Scientist: How does a small helical binder grip a surface where charged side chains, aromatic rings and exposed backbone lie side by side? That is the problem at this site on a bacterial inosine/uridine-preferring nucleoside hydrolase domain-containing protein.

The target is: MIIDSDANNELDDQHAIAYALFNGDLFDVEGITVNKTHSGGDIDEQYAEAVRVVKLCNLFPQMPVYKGANGNYSDIIEHIDEDNFDGADAVNFIIERAKAEVGSKLLIVPIGKLTNIALAIKKDPSIIPMIRVLWLGTNYPDKGEYNFDNDIAAVNAVLDSKVEFEIAVVGYESSTGTASVQASTKEIRELMPGKGPHITNPVEGRHGGEFSCFGDYSINLFENTKNTHRALYDMAAVTIVKNPSWAIPDTIGAPKFVDDHWVKRPNNTRKIIIWDNFKQKNIMDDFYKTMNDYKLAE

Our starting minibinder, 74 residues long, is: SQEERDYRDFERRIEAFAAEAEARIQNDPSFTLDQLLAALRAFRGRFEGQLTRRMLFLYYDYAAALVEAFYAAR

Predicted complex (target, then binder):
């Protein structure tokens, strides 16, 4: 598994990364790639937050983190044959690990924009049968969504490929997607103190302070928001990898986004899976259980 | 610039919308999530074809925050 993250954008990416790393008996997380989205600063800040979370999970430096695209797909593809194109480190890592897989596909879980995945497929189309992609994005069938609007051209590039593609919808305008998976700051204050491995060298948080475990950093992240509740969109998308009964899949002909709307293609032989109707209680119960009973990969 | 004036106008409008929606969330137990989502879609629809990328990201920030406030109140 590779997690492709806009890690410094709010607080949900950090919880998805920690959840995946703390299920180390189930997930073989091979590395983390980062991308830049509208918020959370440039690629260096995204990289720094991902490294911070890996350190707090006690997996630094053995869990690699790679800088991905700072820009967008359509601007970068003109340079894809250059050794140092925007996102080269992350894109080359994805290609390398896809080709190293034996007997199974590499799972990629993008929880930001799709730019790195689209670039990897463009750079080396031979990886298409070697990977599967579960993306947190869209309000499908409605237009919009943060990750979607960060790079629409990348979304269409992945949809137009024949890659095995699944979408965990955000759905904050429909309330059945990952947006329904919420935690309160009160819950986090009660359940997260001291959770996860304890590290010897404290890590400075993105909002200041020093932390020796992920659980204490989780509290700090929630306390630095104005709302008493936050959706854990990205973490919810990772949970269906562990247990697919925690959402409802719908197999559809791959649509296309043209101009300003989705064009449904029900007769398209290219199929994708849309995941919706996330079971909030089951997901949040497993999140807190994972934080209590964390398992790191060997 | 005209782009900056348009953005500031949009910002004022969404702030006013969000304040009204928040008050309904807090003070009207009969206000449903479906009604909030319909109000969000109606607000966005008033700007159909006029939304810049910057405005869209501001809209998503407010939409997410209002949905979170709704779950907190219920």
């Amino acid at each position: 598994m590779i997690i492709d993250s806009d890690a410094n954008n709010e607080l949900d990416d950090q919880h998805a990364i920690a959840y995946a790393l703390f299920n180390g008996d189930l997930f073989d997380v091979e590395g983390i790639t980062v991308n830049k989205t509208h918020s959370g600063g440039d690629i260096d800040e995204q990289y720094a937050e991902a490294v911070r979370v890996v350190k707090l999970c006690n997996l630094f430096p053995q869990m690699p983190v790679y800088k991905g695209a700072n820009g967008n797909y359509s601007d970068i593809i003109e340079h894809i044959d250059e050794d140092n194109f925007d996102g080269a480190d992350a894109v080359n890592f994805i290609i390398e690990r896809a080709k190293a897989e034996v007997g199974s596909k590499l799972l990629i879980v993008p929880i930001g924009k799709l730019t790195n995945i689209a670039l990897a497929i463009k750079k080396d189309p031979s990886i298409i049968p070697m990977i599967r992609v579960l993306w947190l994005g869209t309000n499908y069938p409605d237009k919009g969504e943060y990750n979607f609007d960060n790079d629409i051209a990348a979304v269409n590039a992945v949809l137009d490929s024949k890659v095995e593609f699944e979408i965990a919808v955000v759905g904050y305008e429909s309330s059945t997607g990952t947006a329904s998976v919420q935690a309160s700051t009160k819950e986090i204050r009660e359940l997260m103190p001291g959770k996860g491995p304890h590290i010897t060298n404290p890590v400075e948080g993105r909002h200041g302070g020093e932390f020796s475990c992920f659980g204490d950093y989780s509290i700090n992240l929630f306390e630095n928001t104005k709302n008493t509740h936050r959706a854990l969109y990205d973490m919810a998308a990772v949970t269906i990898v562990k247990n697919p009964s925690w959402a409802i899949p719908d197999t559809i002909g791959a649509p296309k986004f043209v101009d300003d709307h989705w064009v449904k293609r029900p007769n398209n032989t290219r199929k994708i899976i849309i995941w919706d109707n996330f079971k909030q209680k089951n997901i949040m119960d497993d999140f807190y259980k994972t934080m209590n009973d964390y398992k790191l990969a060997e | 610039s005209q782009e900056e004036r348009d953005y500031r106008d949009f910002e004022r409008r969404i702030e006013a919308f969000a304040a009204e929606a928040e008050a309904r969330i807090q003070n009207d137990p009969s206000f449903t999530l479906d009604q909030l989502l319909a109000a969000l879609r109606a607000f966005r629809g008033r700007f159909e074809g006029q939304l810049t990328r910057r405005m869209l990201f501001l809209y998503y920030d407010y939409a997410a925050a209002l949905v979170e406030a709704f779950y907190a109140a219920r």

Colleague: Every structure we discuss, and every gain, loss or tie, is a computational estimate rather than a measurement. Each mutant is built on the current lead and compared with it.

Scientist: True or false: with Y60G, the binder is no longer expected to bind as well as the starting design.

Colleague: True, it is predicted to bind far less well. Y60, on the binder's third helix, lies against target G144, E145, Y146, D149 and Y172, hydrogen bonding to D149 and the E145 backbone. Glycine removes that whole side chain, and no reliable binding arrangement emerges.

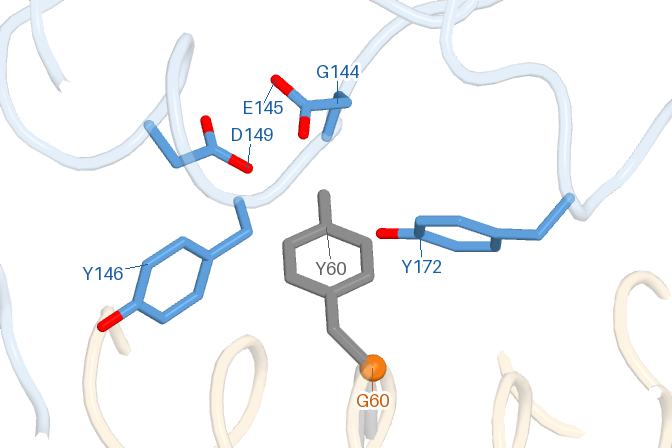
Y60G overlaid on the earlier pose, with the old side chain gray, the new residue orange, and target G144, E145, Y146, D149 and Y172 blue. Throughout, dashed lines are the polar contacts of just the one model drawn; the text goes by what most predictions agree on, which may be fewer bonds.

Scientist: Is Y59F/A72G expected to gain or lose affinity?

Colleague: It is expected to gain, and it becomes the current lead. Both changes are on helix 3. F59 gives up a hydrogen bond to target E173, while G72 only grazes target T228 and H229, where alanine rested against H229. Elsewhere, the binder's A65 backbone gains a hydrogen bond to target N227, and binder E68 and Y71 settle against N227 and H229, respectively. The helix may sit more snugly, but neither change can take sole credit.

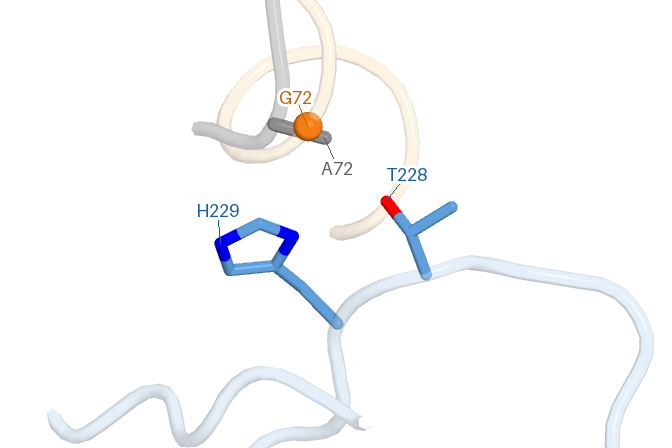
A72G beside target T228 and H229.

Scientist: Does R44G make this binder stickier?

Colleague: No, it is predicted to be far less sticky. R44, on helix 2, leans against target K143 despite their shared positive charge. With glycine, the binder has no convincing placement. Lost packing or a floppier helix may outweigh any relief from repulsion.

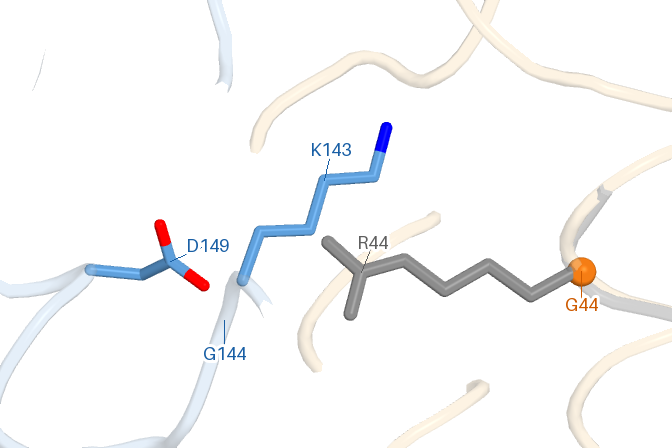
R44G overlaid on the earlier pose, with target K143, G144 and D149.

Scientist: True or false: E68D weakens predicted binding.

Colleague: False; predicted binding improves, and the change joins the current lead. This helix 3 position keeps its salt bridge to target R230 and its hydrogen bond to the target's A231 backbone, and adds a hydrogen bond to target Q182. The shorter acid seems to fit this polar cluster better, although some packing against target H229 is lost.

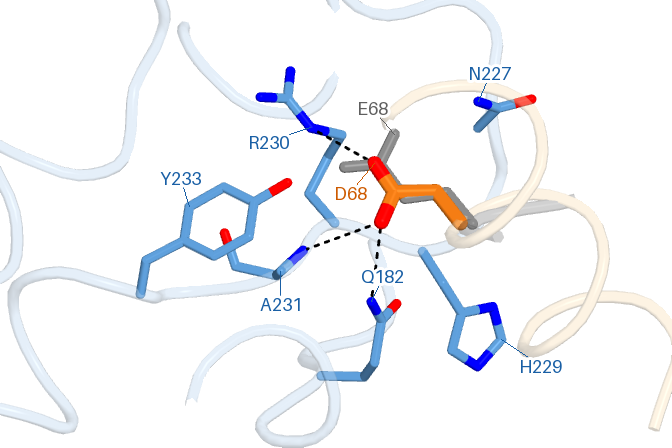
E68D among target Q182, N227, H229, R230, A231 and Y233.

Scientist: Would you expect A39D/D68Q to gain or lose affinity?

Colleague: I'd expect a large loss. Binder position 39, on helix 2, has no lasting target contact either way. Q68 touches target H229 and R230 but loses the salt bridge and hydrogen bonds of D68, and binder A65 loses its bond to target N227. The missing charge is a plausible cause, though A39D may contribute.

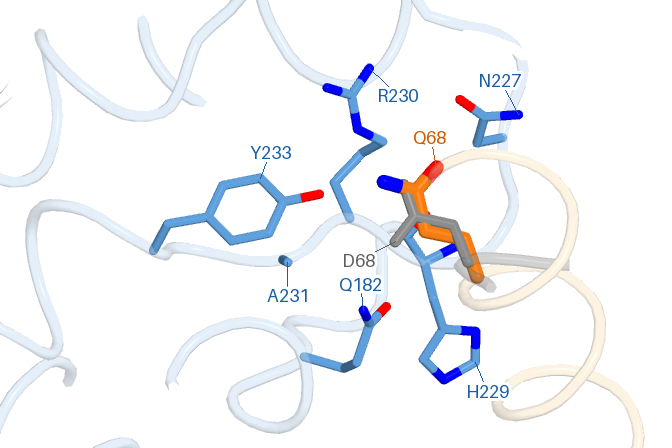
D68Q among target Q182, N227, H229, R230, A231 and Y233.

Scientist: Is the binder stickier with E48F/F57V?

Colleague: No, far less sticky in the predictions, with no dependable bound structure. In the current lead, loop residue E48 forms a salt bridge with target K143, and F57 on helix 3 nestles against target H38, Y146, D149 and N150. The charge and that ring disappear together, so their costs can't be separated.

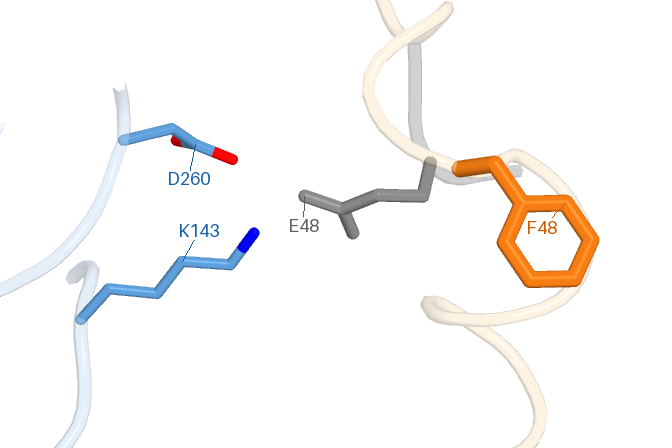
E48F overlaid on the earlier pose, near target K143 and D260.

Scientist: True or false: with L37G, the binder falls behind the current lead.

Colleague: False; it is predicted to bind better, so L37G is carried forward. Leucine on helix 2 rested against target E173 and S174. Glycine only brushes E173, while binder L33 now reaches S174. Removing bulk may let the helix settle against this polar loop.

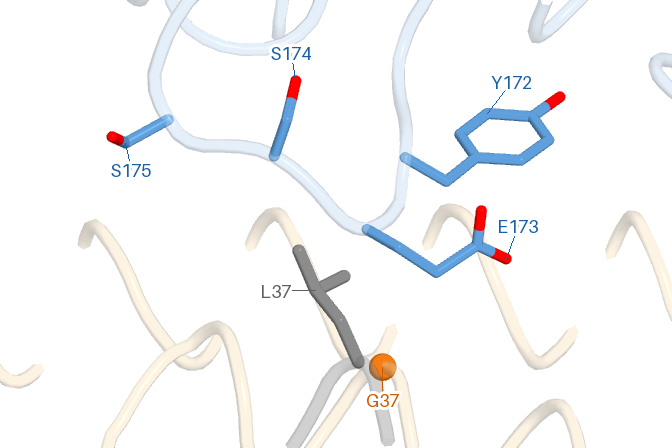
L37G beside target Y172, E173, S174 and S175.

Scientist: How do you assess F57P, as a gain or a loss?

Colleague: A large predicted loss of affinity. Proline retains contact with target H38 but not Y146, D149 or N150, and binder R53 loses its hydrogen bond to the D149 backbone. Proline covers less surface and probably distorts helix 3 too.

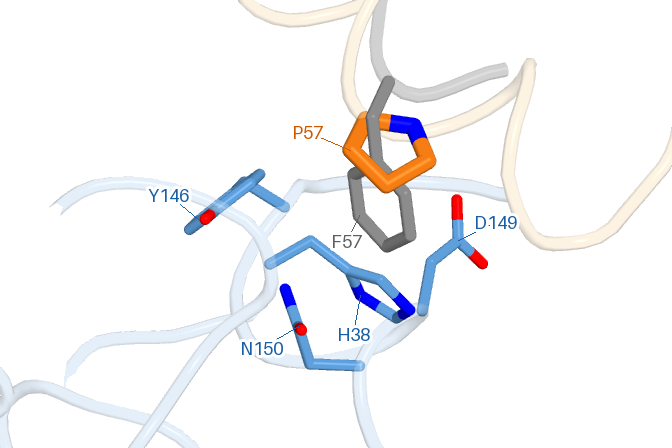
F57P with target H38, Y146, D149 and N150.

Scientist: Does E48L make it stickier?

Colleague: No, it is modelled as less sticky. Leucine in this binder loop makes no persistent target contact. Glutamate sits near the like-charged target D260, but its salt bridge to target K143 apparently more than compensates.

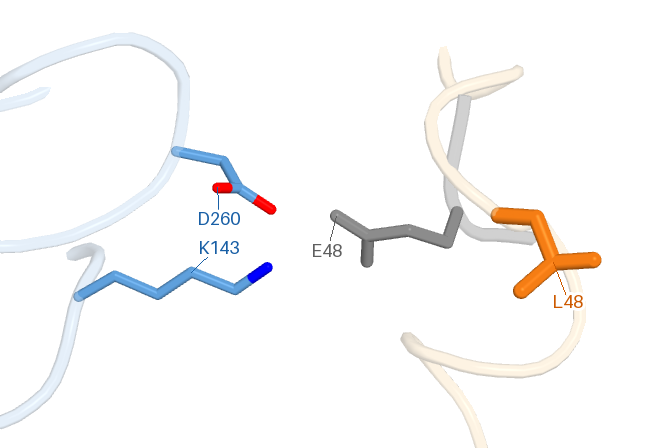
E48L near target K143 and D260.

Scientist: True or false: R54H/F57Q is expected to bind less well than the current lead.

Colleague: True, by a wide predicted margin, and its placement on the target is uncertain. On helix 3, R54 only skimmed target H38, whereas F57 covered the patch around target Y146. I suspect the swap of a ring for a polar amide, but the pair doesn't isolate it.

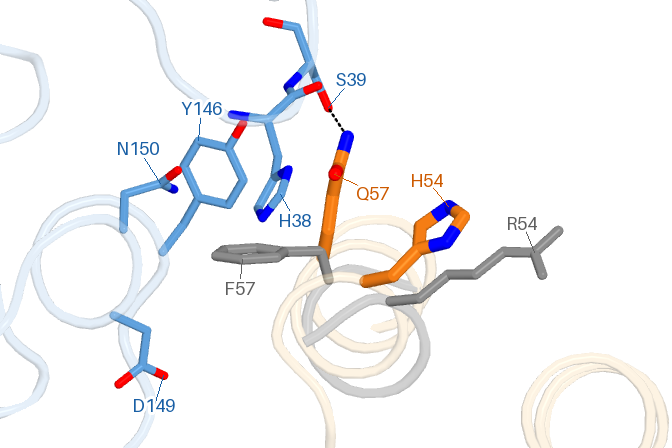
R54H/F57Q with target H38, S39, Y146, D149 and N150.

Scientist: Is Y60K predicted to gain or lose affinity?

Colleague: Its predicted affinity falls sharply. Lysine forms a salt bridge with target D149 and still touches target E145 and Y146, but loses tyrosine's hydrogen bonds and its contacts with target G144 and Y172. A complementary charge seems a poor substitute for a broad ring.

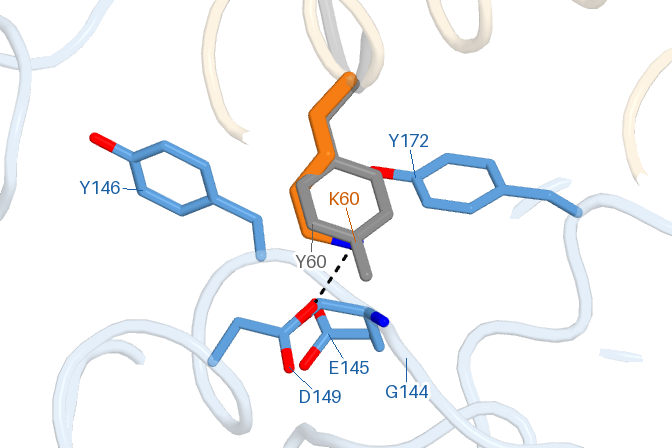
Y60K among target G144, E145, Y146, D149 and Y172.

Scientist: Does Y60F make the binder stickier?

Colleague: No, about equally sticky by prediction, so the current lead keeps tyrosine. Phenylalanine loses the hydrogen bonds and the contact with target Y172, yet still lies against G144, E145, Y146 and D149, while binder R44 regains packing against target K143. Taken with glycine and lysine, this suggests the ring matters more than the hydroxyl.

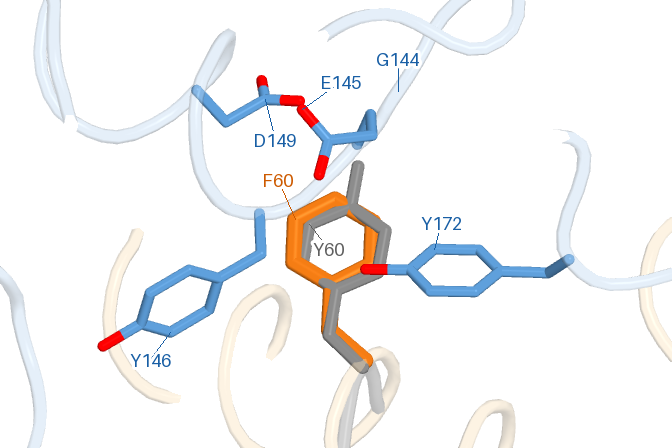
Y60F among target G144, E145, Y146, D149 and Y172.

Scientist: True or false: A65L loosens the binder's modelled hold.

Colleague: False; it is expected to bind about as well, and alanine stays. This helix 3 residue bonds to target N227 through its backbone, which either amino acid supplies.

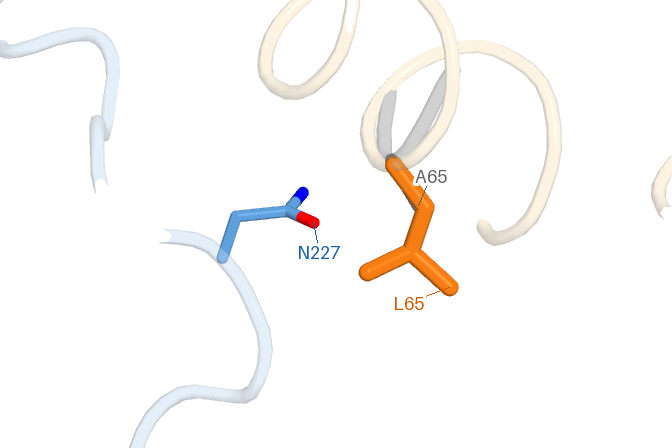
A65L beside target N227.

Scientist: Is G72T expected to gain or lose affinity?

Colleague: It is predicted to lose a great deal. Glycine, near the end of helix 3, hardly meets target T228 and H229, while threonine hydrogen bonds to both and presses against H229. Those added contacts don't explain the loss.

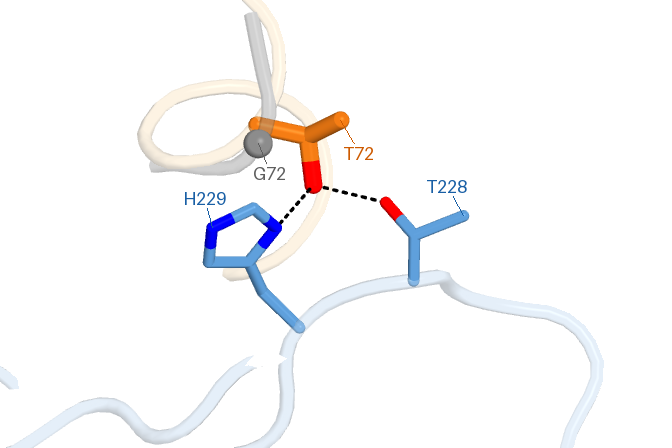
G72T beside target T228 and H229.

Scientist: Does E48Y/Y71Q give a stickier binder?

Colleague: No, the computed result is far less sticky, with no trustworthy pose. The binder loses the acid that paired with target K143, along with the helix 3 ring that rested on target S180 and Q182. Y71Q's own share is unknown.

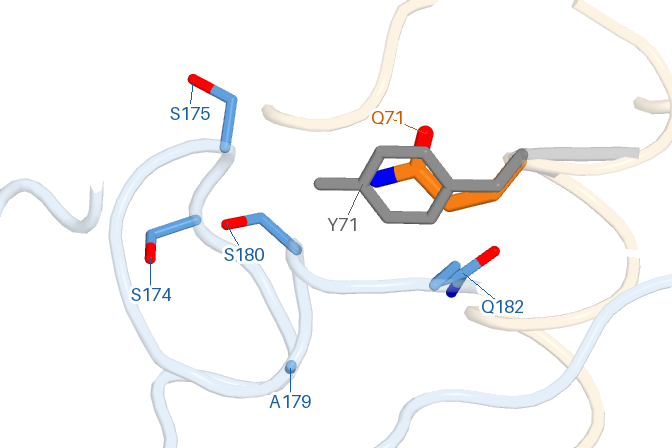
Y71Q overlaid on the earlier pose, with target S174, S175, A179, S180 and Q182.

Scientist: Which design comes out best overall?

Colleague: The one carrying L37G/Y59F/E68D/A72G. It is predicted to bind far better than the start, with a confidently modelled interface. Its sequence is: SQEERDYRDFERRIEAFAAEAEARIQNDPSFTLDQLGAALRAFRGRFEGQLTRRMLFLFYDYAAALVDAFYGAR

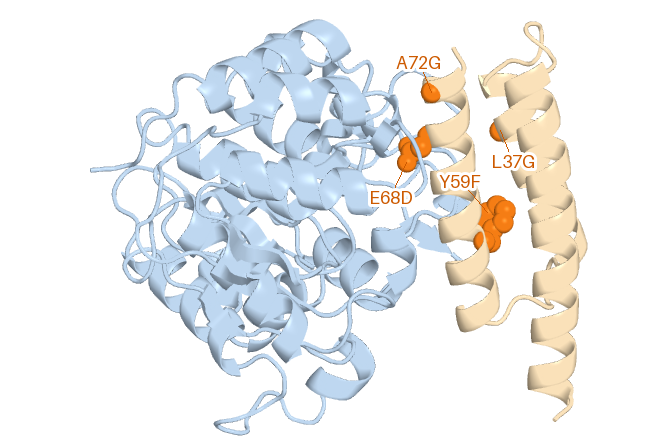
The whole final complex, with the target pale blue, the binder pale orange, and side chains that differ from the start as orange spheres.

Scientist: So what does this target want from a binder?

Colleague: The predictions favor an interface carried mainly by helix 3, with aromatic rings at binder positions 57 and 60 covering the patch around target Y146 and D149. Either tyrosine or phenylalanine serves at 60. They also favor acids facing the target's positive charges: glutamate at 48 for K143, and the shorter aspartate at 68 for R230. Binder L33, R53, Y71 and the A65 backbone add supporting contacts, though their individual worth is untested.

Elsewhere in the binder, they favor keeping arginine at 44 and using glycine at 37 and 72, the latter alongside F59. They argue against glycine at 44 or 60, lysine at 60, proline at 57 and removing either acid. They also disfavor threonine at 72, where extra hydrogen bonds come with much weaker predicted binding.